Client: Which surface does my nanobody cover? The target is a rhodanese-related sulfurtransferase from Lishizhenia.

Target sequence: MGLLQKLFGPKTDFQALKDKGAILLDVRNPGEVKSAGIKAAINIPLQNLSSKEITKLKSKNKPVVCVCASGVRSNMAKSKLKAAGIDAYNGGAWSRMKPYFG

Starting nanobody: QVQLQESGGGLVQPGGSLRLSCAASGRTGIVLAASWFRQAPGKEREFVAVALVINGSTFYADSVQGRFTVSRDDAKNTVYLQMNSLKPEDTAVYYCAIDVLTYSGEYYDYWGQGTQVTVSA

Structure prediction before any mutation:
Amino acid sequence: MGLLQKLFGPKTDFQALKDKGAILLDVRNPGEVKSAGIKAAINIPLQNLSSKEITKLKSKNKPVVCVCASGVRSNMAKSKLKAAGIDAYNGGAWSRMKPYFG
Amino acid sequence: QVQLQESGGGLVQPGGSLRLSCAASGRTGIVLAASWFRQAPGKEREFVAVALVINGSTFYADSVQGRFTVSRDDAKNTVYLQMNSLKPEDTAVYYCAIDVLTYSGEYYDYWGQGTQVTVSA
């Protein structure tokens, strides 16, 4: 089952991830985040999610929940992070994560 | 600059069908995915369906699985949402969105203005 199917299939337990100290990663561009977003999120635009940034995230040893506007950019981010060995999840649209991350 | 315009909304009885269209105009860049979202009064906008351009895969929210079908006609640069077996709970403004890689190398998504779907007896 593909990673996008997990986003649209059985619900990931984001409260459990938050309880484990998961990092919220918002991969939208800064102008999008400035207009609306979750204050606690780290913002790294997807095109700027370099090996250097991924290494920094990996060093935190926390699950990472990726968000964007539609879920597509965040699924791509999740795939990049998982390929690097990070415990990454697609949270979809950033507003879905408000109940968990603020 | 890219503009999206939805159409095909309206009033329909429970059990009925509607087909939404979303036409994209302008220089989109490379289209990666096309999606539908909806927003009911007093609620946050929620995901409905997505079509991935590269492999044609589609994914749906649990609430619409088996009733709705998203598709894309690349030649017309148009995204469709076929909605069958409509329920009052499907009443919402429906928005289309496309996720792109712009010609300047940024990932971005464009959104339409929305089209009202009302399902009532």

Consultant: It covers helical residues Leu46, Gln47, Val72, Arg73 and Met76, loop residues including Asn29 and Ser70, and the target's N-terminal stretch around Phe8. The binder's CDR3 lies against the helical patch, CDR2 meets the N-terminal stretch, and framework aromatics reach Phe8 and Ser70. Numbering is sequential along each chain, with no antibody scheme. All structures and binding effects here are computed estimates, not measurements.

Client: What does Tyr107Lys do in CDR3?

Consultant: It is predicted to destabilize the complex. The tyrosine rests against the target's Leu46, Gln47, Arg73 and Met76, while its backbone hydrogen-bonds to Asn29, Gln47 and Arg73. The lysine variant cannot be placed reliably, but a positive charge beside Arg73 is a plausible liability.

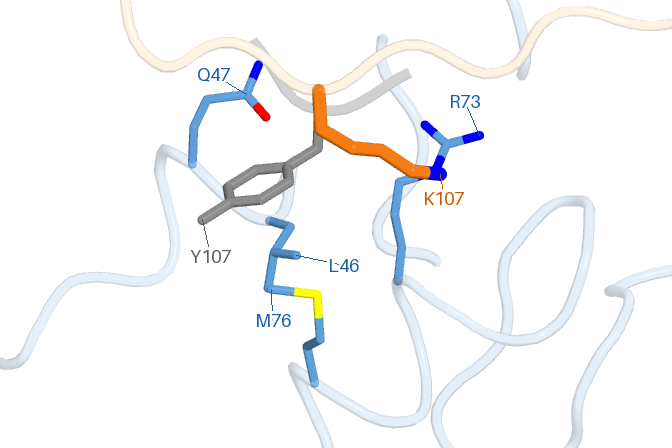
Tyr107Lys laid onto the earlier pose, with the old side chain gray, the new one orange, and target residues Leu46, Gln47, Arg73 and Met76 blue. Throughout, dashed lines are the polar contacts of just the one model drawn; only those that persist from model to model count as bonds in the text.

Client: And Asp109Ser, in the same loop?

Consultant: That scores below the starting design. The aspartate forms a salt bridge with the target's Arg73, though it also sits near the like-charged target residue Glu32. Serine leaves the binding position uncertain, suggesting that the negative charge helps more than it costs.

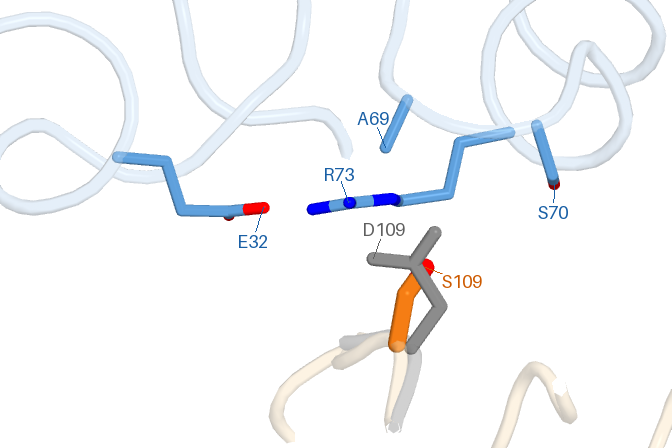
Asp109Ser laid onto the earlier pose, near target Glu32, Ala69, Ser70 and Arg73.

Client: How about Phe59Ile in CDR2?

Consultant: A predicted gain, making this the incumbent, the best design so far. Phenylalanine touches the target's Leu4, Gln5 and Phe8, whereas isoleucine meets Leu3, and the binder's Phe47 picks up target Leu7. A smaller hydrophobic side chain may let this stretch settle more comfortably.

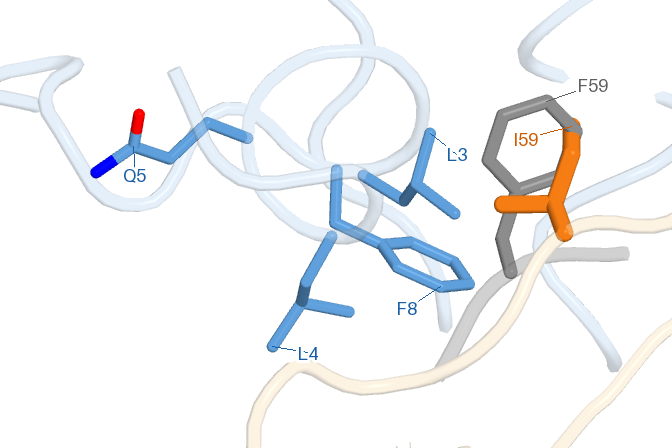
Phe59Ile with target Leu3, Leu4, Gln5 and Phe8.

Client: With Ile59 in place, what happens with Gly105Glu?

Consultant: It is expected to be a much weaker binder. This CDR3 glycine only grazes the target's Gln47, and glutamate yields no dependable arrangement of the complex. So little contact explains little; perhaps the loop needs glycine's backbone freedom.

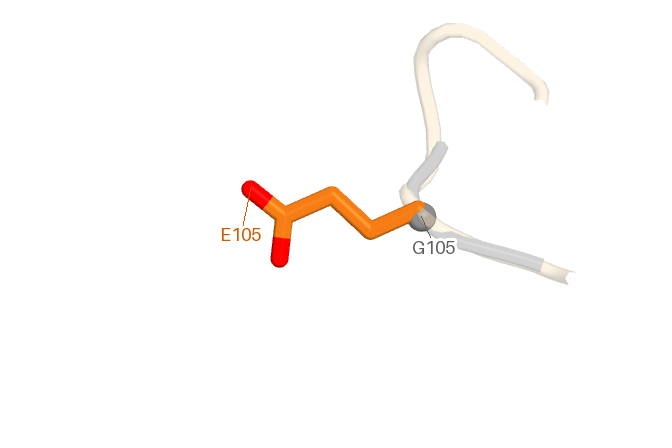
Gly105Glu laid onto the earlier pose, with no target residue close enough to draw.

Client: What about Tyr107Asn?

Consultant: The predicted loss is large. No trustworthy pose emerges to compare with tyrosine's contacts. A short polar amide is presumably a poor partner for the target's Leu46 and the hydrocarbon portions of Gln47 and Arg73.

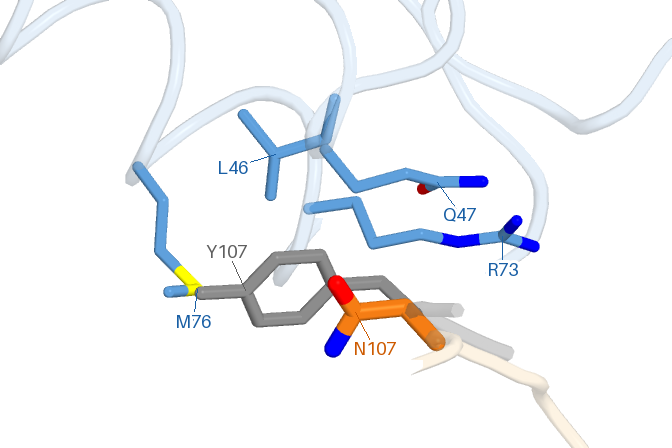
Tyr107Asn laid onto the earlier pose, beside target Leu46, Gln47, Arg73 and Met76.

Client: And Tyr107Val?

Consultant: This replacement is predicted to stabilize the complex and is carried forward. Valine keeps the backbone hydrogen bonds and the contact with target Gln47 and Arg73, but gives up Leu46 and Met76.

The binder also shifts. Its Leu32 reaches target Met76, its Phe37 takes over from Ala33 against Val72, and its Glu106 eases off Gln47. Binder Asp99 exchanges a hydrogen bond to target Ser70 for a salt bridge with Arg73. The benefit may come from this reseating around a compact, nonpolar side chain.

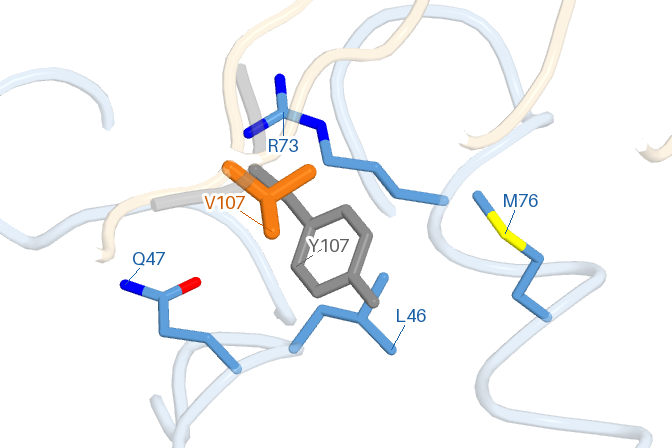
Tyr107Val with target Leu46, Gln47, Arg73 and Met76.

Client: What does Asp99Glu do to that incumbent?

Consultant: It scores far below it. In CDR3, Asp99 lies against the target's Val72 while pairing with Arg73. Glutamate keeps the charge, yet the complex has no well-defined placement. The extra length may push the carboxylate into unsuitable, largely hydrophobic surroundings.

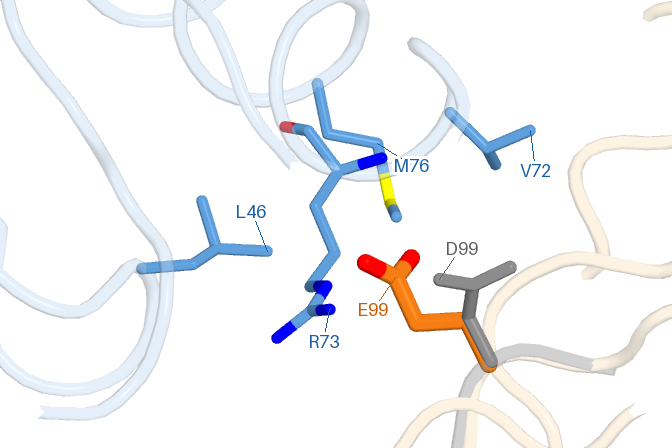
Asp99Glu laid onto the earlier pose, near target Leu46, Val72, Arg73 and Met76.

Client: How does Asp109Asn fare?

Consultant: It is predicted to destabilize the complex severely. Asparagine is about the size of aspartate but cannot form its salt bridge with target Arg73, and the pose becomes unreliable. As with serine, I infer that relieving repulsion from target Glu32 does not repay the lost charge.

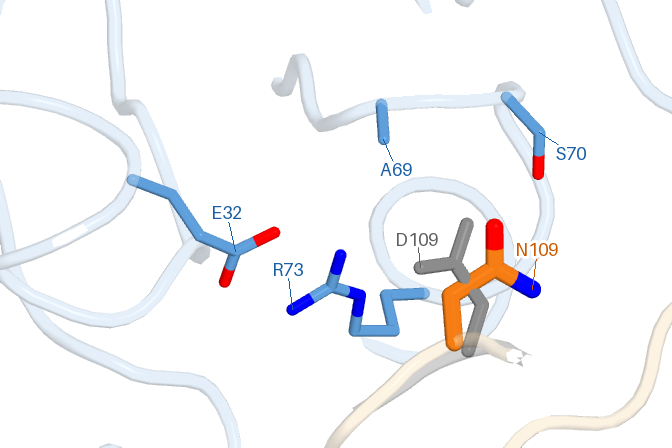
Asp109Asn laid onto the earlier pose, near target Glu32, Ala69, Ser70 and Arg73.

Client: What about Asp99Val + Tyr108Ser, both in CDR3?

Consultant: Together they are expected to make a stronger binder, and both enter the incumbent. Val99 gives up the salt bridge and nestles against the target's Val72, Arg73 and Met76. Tyr108 leans on target Asn29 and Glu32, whereas serine only brushes Asn29.

Elsewhere, binder Ile59 gains target Gln5, and Asp109 is no longer close to target Glu32. Binder Leu32 loosens from Met76, and Val107 loses its backbone bond to Arg73. Hydrophobic contact at 99 is an attractive explanation, but neither replacement appears alone, so the credit belongs to the pair.

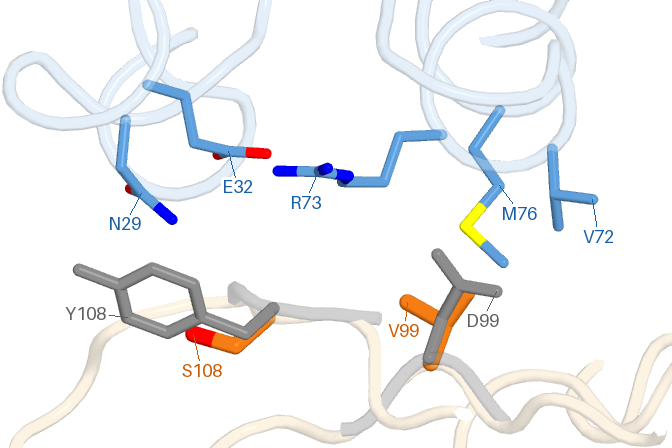
Asp99Val + Tyr108Ser with target Asn29, Glu32, Val72, Arg73 and Met76.

Client: And Asp109Glu on that background?

Consultant: It scores above the incumbent and takes its place. The salt bridge with target Arg73 gives way to a hydrogen bond with Ser70, which the longer side chain reaches. Since serine and asparagine fare poorly on earlier backgrounds, a carboxylate seems useful here even without that particular salt bridge.

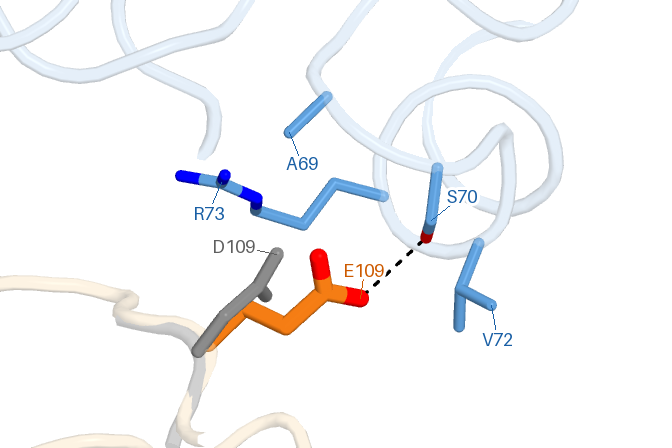
Asp109Glu with target Ala69, Ser70, Val72 and Arg73.

Client: What does the binder's Leu32Met do in CDR1?

Consultant: Predicted binding is essentially unchanged, so leucine stays. Leucine only skims the target's Met76, while methionine makes fuller contact. That contact may be too peripheral to matter, or be offset by the cost of ordering a flexible side chain.

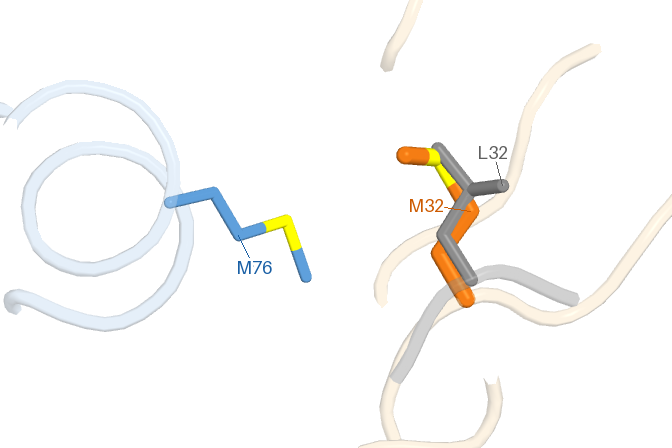
Leu32Met with target Met76.

Client: How about Ser35Tyr + Glu106His, in CDR1 and CDR3?

Consultant: The pair brings a large predicted loss. Ser35 lightly touches target Val72, while Tyr35 hydrogen-bonds to Asn29, Gln47 and Arg73 in a different binding pose. Glu106 grazes target Asn29 and Gln47, and histidine keeps no consistent contact. Tyrosine takes up partners that Val107 uses in the incumbent, so its bonds probably reflect a displaced interface, though either replacement could be responsible.

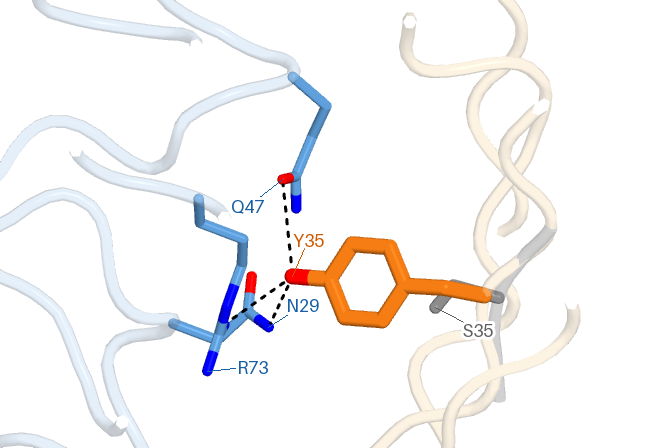
Ser35Tyr with the old binder laid onto the new pose, beside target Asn29, Gln47 and Arg73.

Client: And Gly105Gln + Val107His?

Consultant: That variant is expected to be a far weaker binder. Glutamine, like glycine, scarcely reaches the target's Gln47. Histidine keeps the backbone bonds to Asn29 and Gln47 and the contact with Leu46 and Gln47, both of which valine has in this incumbent, but no longer rests on Arg73. Binder Glu106 gains contact with Gln47. Reduced loop freedom or the lost Arg73 contact could matter; this step cannot separate them.

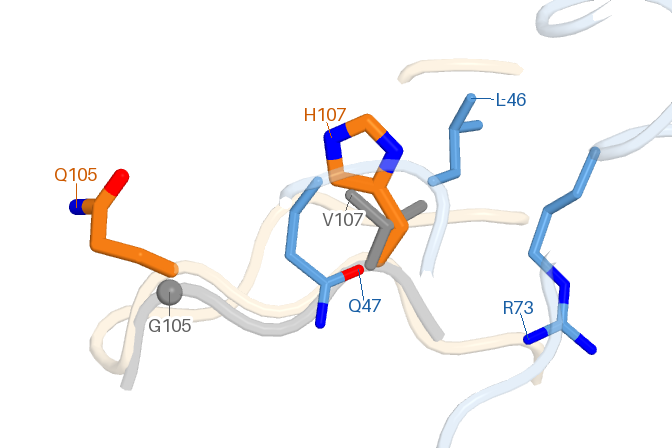
Gly105Gln + Val107His with target Leu46, Gln47 and Arg73.

Client: What happens with Ser35Trp?

Consultant: It falls far below the incumbent in predicted binding. Serine sits just within reach of the target's Val72, and with tryptophan no convincing complex emerges. Taken with the tyrosine variant, this suggests too little room for a large ring.

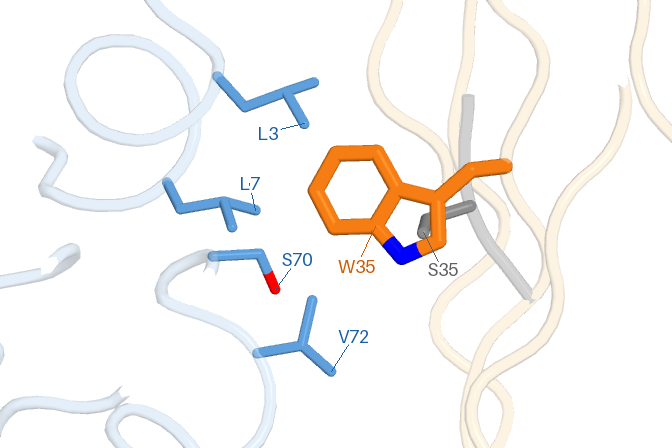
Ser35Trp with target Leu3, Leu7, Ser70 and Val72.

Client: What about Val107Leu?

Consultant: A steep predicted loss. Leucine still meets the target's Leu46 and Gln47 and even adds a backbone hydrogen bond to Arg73, but it loses valine's side-chain contact with that arginine. Hydrophobicity alone seems insufficient; valine's branching next to the backbone may give a better fit.

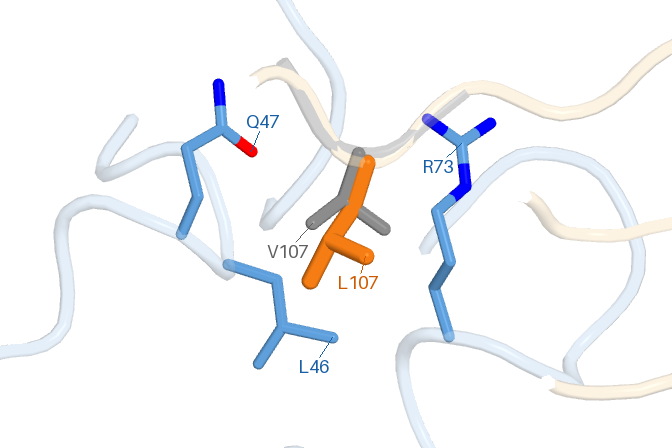
Val107Leu with target Leu46, Gln47 and Arg73.

Client: And Val107Thr?

Consultant: It is predicted to destabilize the complex greatly. Threonine retains valine's contacts and adds a side-chain hydrogen bond to target Gln47 and a backbone one to Arg73, while binder Glu106 settles against Asn29. These contacts do not explain the loss. Because the shapes are so similar, I suspect a cost of burying a hydroxyl where valine has a methyl.

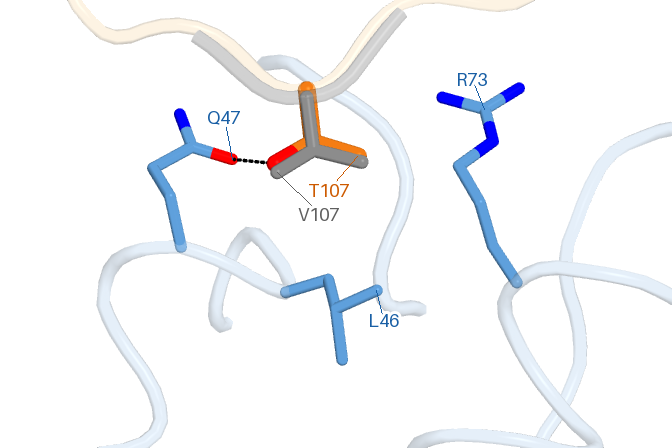
Val107Thr with target Leu46, Gln47 and Arg73.

Client: Which design is best overall?

Consultant: The one carrying Phe59Ile + Asp99Val + Tyr107Val + Tyr108Ser + Asp109Glu. It is expected to be a much stronger binder than the start, and its interface is predicted with confidence.

Final sequence: QVQLQESGGGLVQPGGSLRLSCAASGRTGIVLAASWFRQAPGKEREFVAVALVINGSTIYADSVQGRFTVSRDDAKNTVYLQMNSLKPEDTAVYYCAIVVLTYSGEVSEYWGQGTQVTVSA

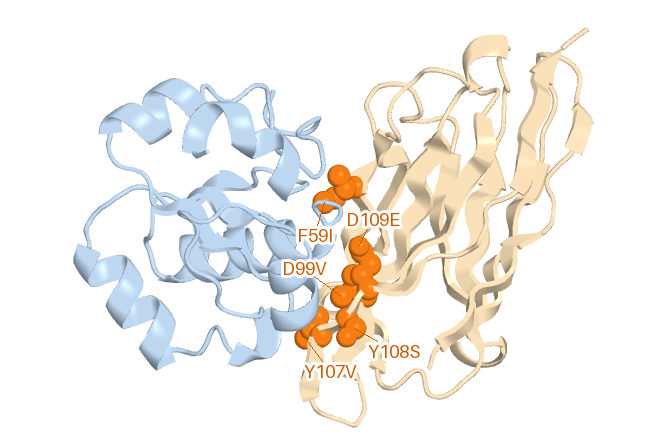
The whole final complex, with the target pale blue, the binder pale orange, and side chains that differ from the start as orange spheres.

Client: So what does this target want from a binder?

Consultant: The predictions favor compact, nonpolar CDR3 side chains around the target's Arg73. Binder Val107 lies against Leu46, Gln47 and Arg73, with backbone hydrogen bonds to Asn29 and Gln47. Tyrosine is workable there but less favored, while lysine, asparagine, leucine and threonine all lose ground. Val99, favored together with Ser108, covers target Val72, Arg73 and Met76. Position 109 appears to need an acid, preferably glutamate reaching target Ser70.

Around that core, binder Ile59 supplies a modest hydrophobic side chain for the N-terminal stretch, touching target Lys6 in the final model, although its exact partner varies. Framework Phe47 meets target Leu7 and Phe8, Phe37 meets Ser70 and Val72, and Trp111 meets Ser70; no replacement probes these three.

The predictions favor keeping glycine at binder position 105 and avoiding bulky rings at 35, glutamate at 99 and neutral residues at 109. They also caution against judging a replacement by the hydrogen bonds it adds, since close nonpolar fit around Arg73 seems to matter more.